Interviewer: How does a binder grip a mostly helical patch where greasy side chains sit among hydroxyls and exposed backbone? That is the problem at this site on a drug/metabolite transporter permease from Zymobacter palmae.

The target, possibly one domain of the protein: MELHMARSYEITVRDRTFIGMTASAVAQDEMLGLVGQAGILPLLNSDESISDMSKVTFMMTVPKNIRDRLAQLATRDLIKTDEGMPVAINLFADNIQDWQLLIIEALRENLGSFFTLSAHGNPAEDDLEEATA

The starting 70-residue minibinder: MTRAERKALIEYRIENNIPKGFGFLKEQFQEVKNSKSSKKKKKEKLKEIEDGFKFLSSVLATLFIELKNV

A model of the two together, with the target as the first chain:
């Protein structure tokens, strides 16, 4: 008796295409909390220029329990292959880096509209202009 | 999150996750060194790896800034 699935979307990782649905608002709220805790927002918000190598490297800097929860929230029962098969880490046995890239793209699709609403909200750019380390 | 919890997360990432990032980049560097790829492909991959190290350094620097400001 669960109603969810706001929007469908498509992800291309290297040469594979996946079909996804965005998660419920409750799940997206938890994702937002976790990405904030782990400092993932810069990776999601502005990074068309960031290489896949750097994206995977960043994910390695995120504690495993947080990565695993984000993967569950964004992908479990929500993303499938072109053939309709469930997507899990076993599908990426020889391309585990691509699993991390998929999680990042799924998070972008789930949380991207949130950033649109807060376009003037204090992104790291304000911190860079004013505050120095 | 409380200040104490935020501090503990920052410390945990510095101690445990930053080394995993270095480990991943080291593995990528070793793969390029041992690969039979062309000089041009090796150069492109080496640039990505270099950019990864720079990125990891910035993540680490940010974690220290956050630690000081917690």
């Amino acid at each position: 008796m669960e109603l969810h699935m706001a929007r469908s979307y498509e992800i291309t990782v290297r040469d594979r295409t996946f079909i996804g649905m965005t998660a419920s608002a409750v799940a997206q709220d938890e994702m937002l909390g976790l990405v904030g805790q782990a400092g993932i927002l810069p990776l999601l918000n502005s990074d068309e220029s960031i290489s896949d190598m750097s994206k995977v490297t960043f994910m390695m800097t995120v504690p495993k329990n947080i990565r695993d929860r984000l993967a569950q929230l964004a992908t479990r029962d929500l993303i499938k292959t072109d053939e309709g098969m469930p997507v899990a880490i076993n599908l990426f046995a020889d391309n585990i880096q691509d699993w991390q890239l998929l999680i990042i793209e799924a998070l972008r699709e789930n949380l991207g509209s949130f950033f649109t609403l807060s376009a003037h909200g204090n992104p790291a750019e304000d911190d860079l202009e004013e505050a120095t380390a | 999150m409380t200040r104490a919890e935020r501090k503990a997360l920052i410390e945990y990432r510095i101690e445990n996750n930053i080394p995993k990032g270095f480990g991943f980049l080291k593995e990528q560097f070793q793969e390029v060194k041992n690969s039979k790829s062309s000089k041009k492909k090796k150069k492109e991959k080496l640039k990505e790896i270099e950019d990864g190290f720079k990125f990891l350094s910035s993540v680490l620097a940010t974690l220290f800034i956050e630690l000081k400001n917690v």

Designer: All structures here, and all verdicts on binding, are computed rather than measured. Each candidate mutates the parent sequence, the best binder so far.

Interviewer: Take F to M at position 24, in the binder's first helix. The ring touches target M53, V56, T57, M60 and Q97. The predicted consequence, briefly?

Designer: A steep decline. No reliable complex emerges, perhaps because flexible methionine cannot replace a broad ring.

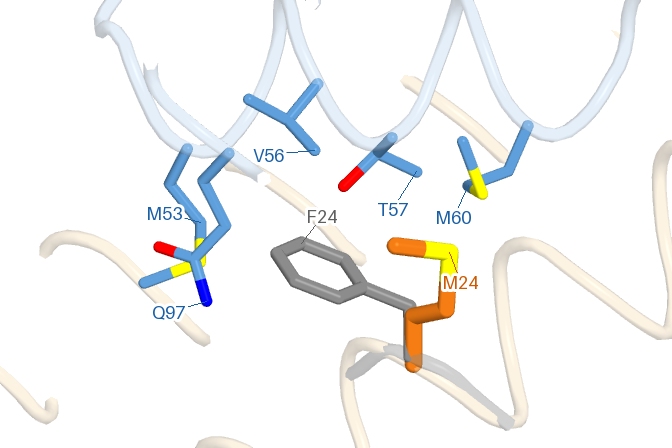
F to M at position 24, overlaid on the parent's pose, with the old side chain gray, the new orange, and target M53, V56, T57, M60 and Q97 blue. Here and below, any dashes link polar atoms that lie close in one sampled model; the discussion ignores those that don't recur across predictions.

Interviewer: Binder R13 hydrogen-bonds to target T61 and the backbone of A38 and T61, and touches P63. How does R to F at position 13 change predicted affinity?

Designer: It probably lowers it greatly. The binder's placement becomes uncertain, plausibly because phenylalanine's ring cannot donate those bonds.

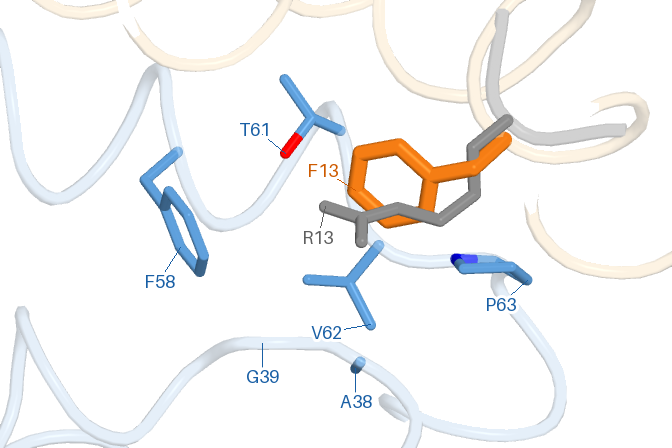
R to F at position 13, overlaid on the parent's pose near target A38, T61 and P63.

Interviewer: In the binder's second helix, F55 rests against target S54 and F58. Is F to Y at position 55 an upgrade or a downgrade?

Designer: A large predicted downgrade. There is no trustworthy pose, so contacts cannot explain it.

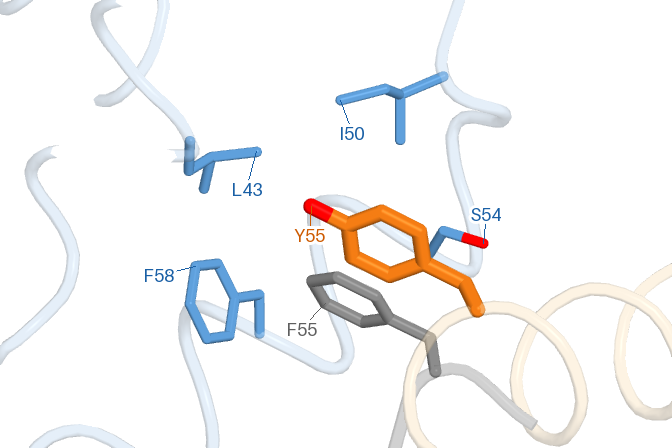
F to Y at position 55, beside target S54 and F58.

Interviewer: Binder E50 makes no lasting target contact. Is E to A at position 50 bad news?

Designer: No, predicted binding rises, and this becomes the parent sequence. A50 makes no lasting contact either, though binder R13 now leans on target A38. Alanine may stabilize the second helix.

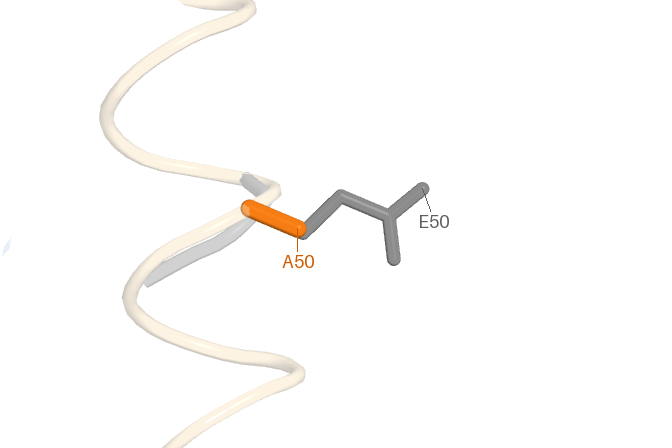
E to A at position 50, with no target residue close enough to draw.

Interviewer: With A50 in place, F55 still meets target S54 and F58. Sum up F to Y at position 55 now.

Designer: Essentially no predicted change, so F55 stays. Tyrosine keeps both contacts. Tolerance of its hydroxyl apparently depends on the rest of the binder.

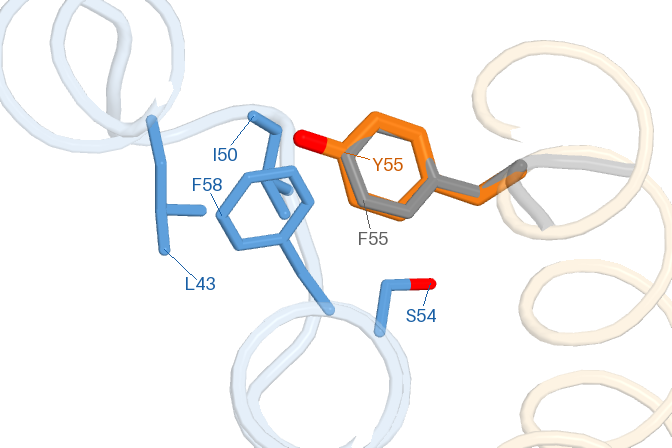
F to Y at position 55, near target I50, S54 and F58.

Interviewer: Binder V59 sits against target F58 and T61. What does V to L at position 59 do?

Designer: It sharply lowers expected affinity, leaving no dependable docking. The longer leucine may not fit.

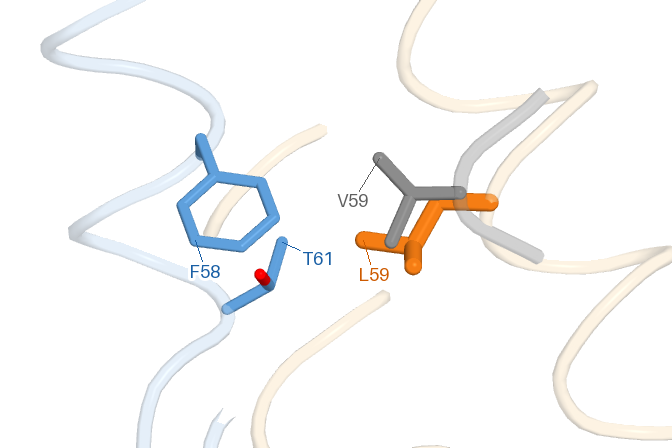
V to L at position 59, beside target F58 and T61.

Interviewer: R to S at position 13 replaces the arginine contacting target A38, T61 and P63. Upgrade or downgrade?

Designer: A major predicted downgrade, with no settled pose. Serine is polar but short, so this position seems to need reach as well as hydrogen bonding.

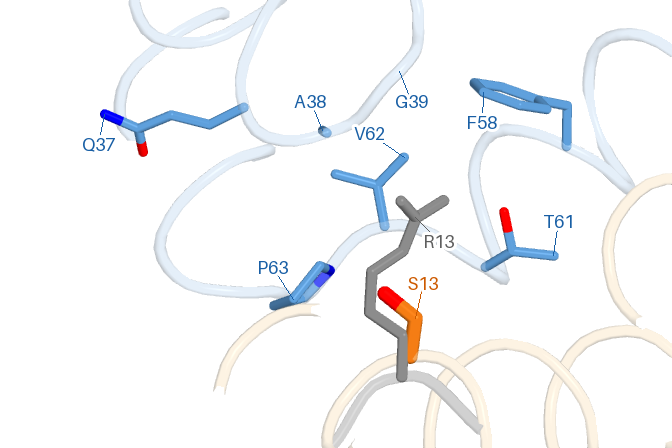
R to S at position 13, overlaid on the parent's pose near target A38, T61 and P63.

Interviewer: Binder K20, in the first helix, only grazes target M60. Is K to R at position 20 bad news?

Designer: No, predicted binding rises greatly, and R20 joins A50 in the parent sequence. It hydrogen-bonds to the target's T61 backbone and lies against T61 and P63. Binder R13 now bonds to the backbone of target G36 and Q37, and binder N17 to that of A38. Meanwhile, binder M1 and L9 leave target Q37, and binder Y12 leaves P63. The charge is unchanged, so arginine's flat, hydrogen-bonding tip probably drives the rearrangement.

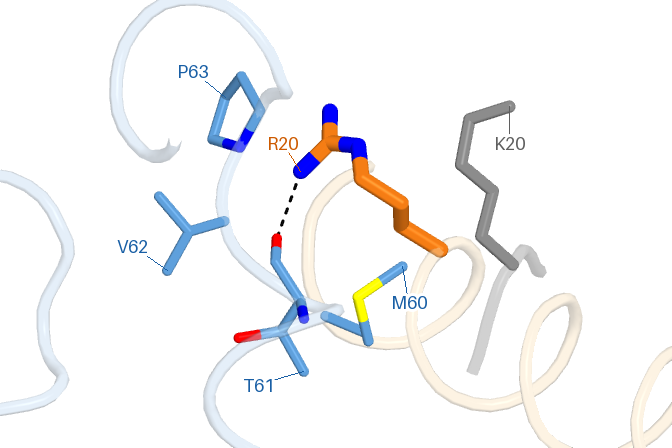
K to R at position 20, beside target M60, T61 and P63.

Interviewer: Binder F55 now touches target I50, S54 and F58. The prediction for F to V at position 55?

Designer: Decline. Valine keeps S54 and F58 but misses I50, and the new backbone bonds from binder R13 and N17 disappear as some earlier contacts return. A ring's reach seems useful.

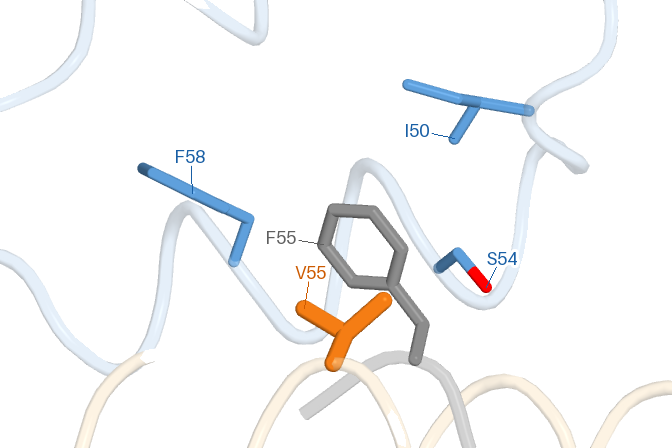
F to V at position 55, beside target I50, S54 and F58.

Interviewer: Binder G52 just brushes target M53, S54 and T57. How does G to Q at position 52 affect things?

Designer: Computed affinity falls steeply. Glutamine contacts all three and hydrogen-bonds to S54 and T57, but binder F24 and Q28 lose target M53, and Q28 loses its bond to target Q97. The added bulk may wedge the surfaces apart.

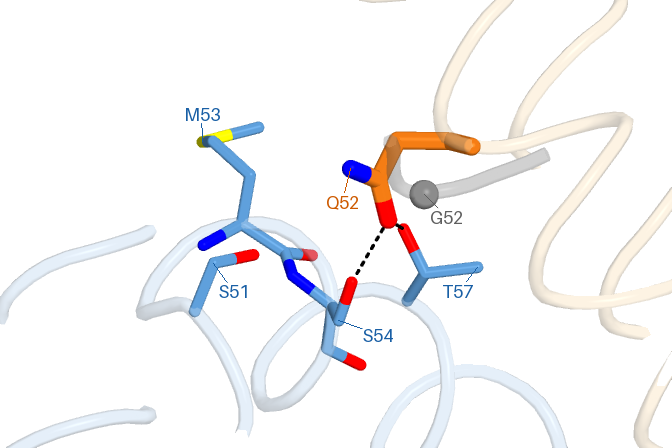
G to Q at position 52, beside target M53, S54 and T57.

Interviewer: Binder L25 presses against target M53 and T57. Is L to E at position 25 a step up or down?

Designer: A long step down in the prediction, with no convincing complex. Burying a charge against methionine is probably costly.

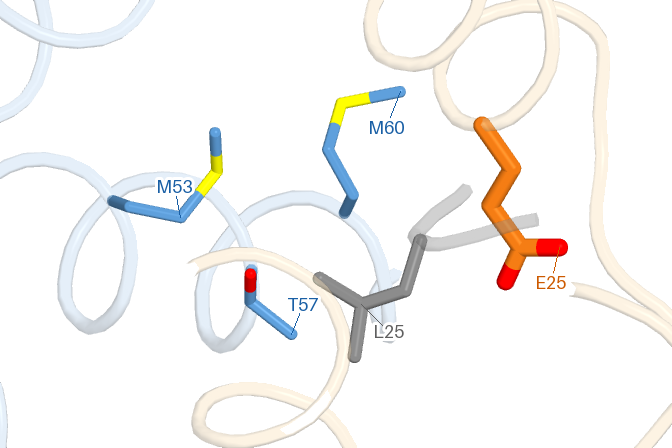
L to E at position 25, overlaid on the parent's pose near target M53 and T57.

Interviewer: Binder N17 bonds to the target's A38 backbone and touches T61. Is N to T at position 17 bad news?

Designer: Yes, modelled binding suffers badly. Threonine keeps the T61 contact but loses the bond, probably for lack of reach.

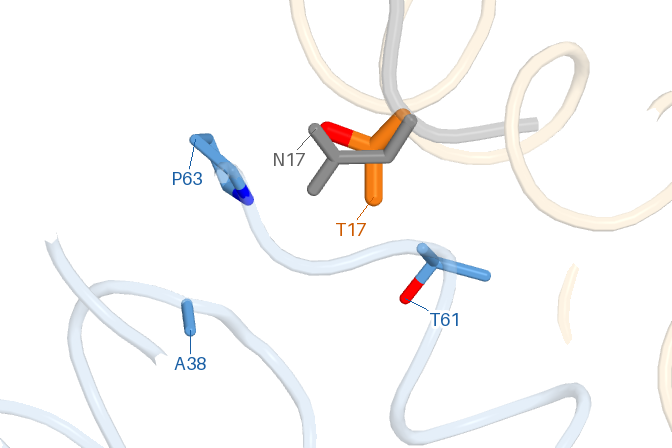
N to T at position 17, beside target A38, T61 and P63.

Interviewer: R to Q at position 20 replaces the arginine on target T61 and P63. Your short verdict?

Designer: A large predicted decline. Glutamine merely skims target M60, and the bonds that binder R13 and N17 gained with R20 vanish. Binder M1, L9 and Y12 regain their contacts, which suggests those are worth less than the hydrogen-bond network.

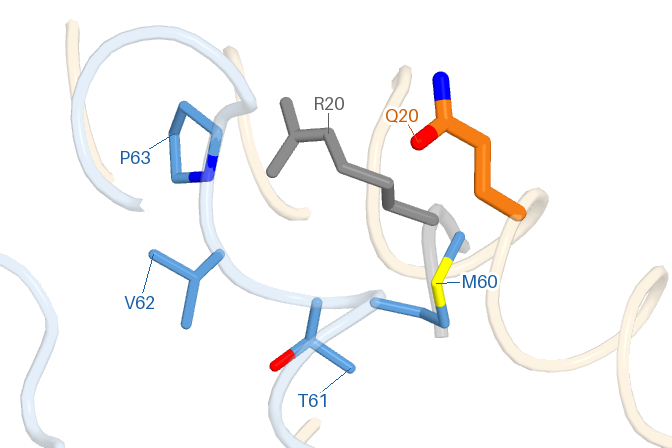
R to Q at position 20, beside target M60, T61 and P63.

Interviewer: Binder F24 covers target M53, V56, T57 and M60. How does F to Q at position 24 change expected affinity?

Designer: It probably lowers it severely, and no clear binding mode remains. Together with the methionine result, this suggests a need for a broad hydrophobic ring.

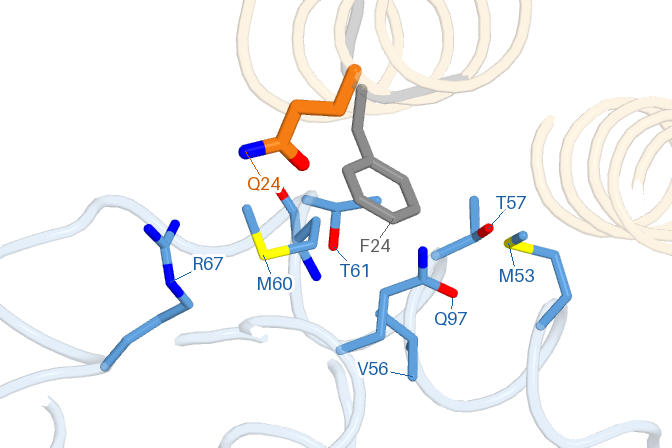
F to Q at position 24, overlaid on the parent's pose near target M53, V56, T57 and M60.

Interviewer: G to I at position 52 replaces the glycine grazing target M53, S54 and T57. Upgrade or downgrade?

Designer: A heavy predicted downgrade, without a credible pose. Polar and greasy replacements both fare poorly, so space is the likely constraint.

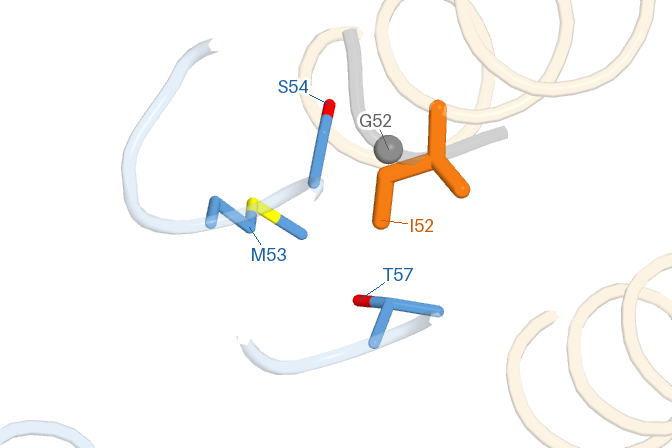
G to I at position 52, beside target M53, S54 and T57.

Interviewer: Binder I49 hardly reaches target M53. Is I to E at position 49 bad news?

Designer: Yes, predicted binding suffers greatly, and the binder cannot be placed reliably. So faint a contact explains little, though isoleucine may support the binder's own fold.

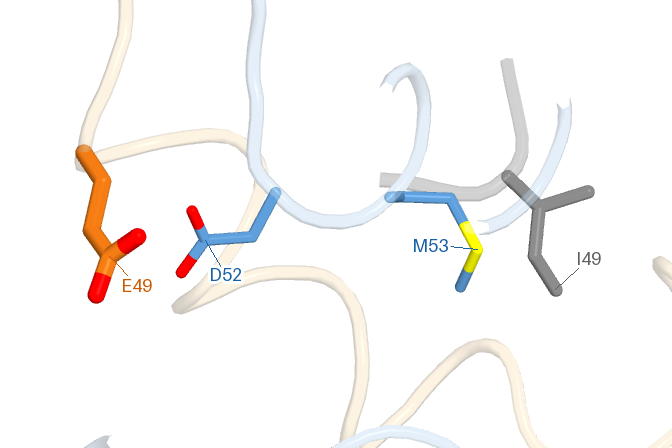
I to E at position 49, overlaid on the parent's pose near target D52 and M53.

Interviewer: Which candidate comes out best overall?

Designer: The one combining E to A at position 50 with K to R at position 20. It has a confidently modelled interface and is predicted to bind far better than the start.

Its sequence: MTRAERKALIEYRIENNIPRGFGFLKEQFQEVKNSKSSKKKKKEKLKEIADGFKFLSSVLATLFIELKNV

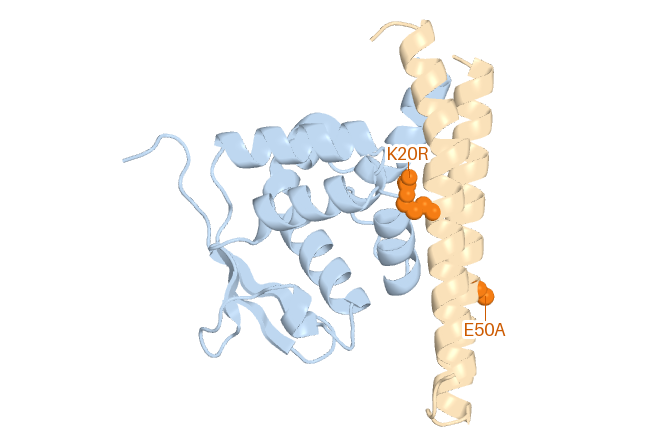
The final complex, with the target pale blue, the binder pale orange, and binder A50 and R20 as orange spheres.

Interviewer: So what does this target want from a binder?

Designer: The predictions favor hydrogen-bond donors that reach its backbone: binder R13 to target G36 and Q37, N17 to A38, and R20 to T61. Alongside these, they favor hydrophobic cover, with binder F24 and L25 over target M53 and T57, and a ring at 55 and compact valine at 59 against target F58. Phenylalanine is the safer ring at 55. They also favor glycine at 52, isoleucine at 49 and alanine at 50.

They argue against shortening the donors, removing the rings, adding bulk at 52 or 59, or putting negative charge at 25 or 49.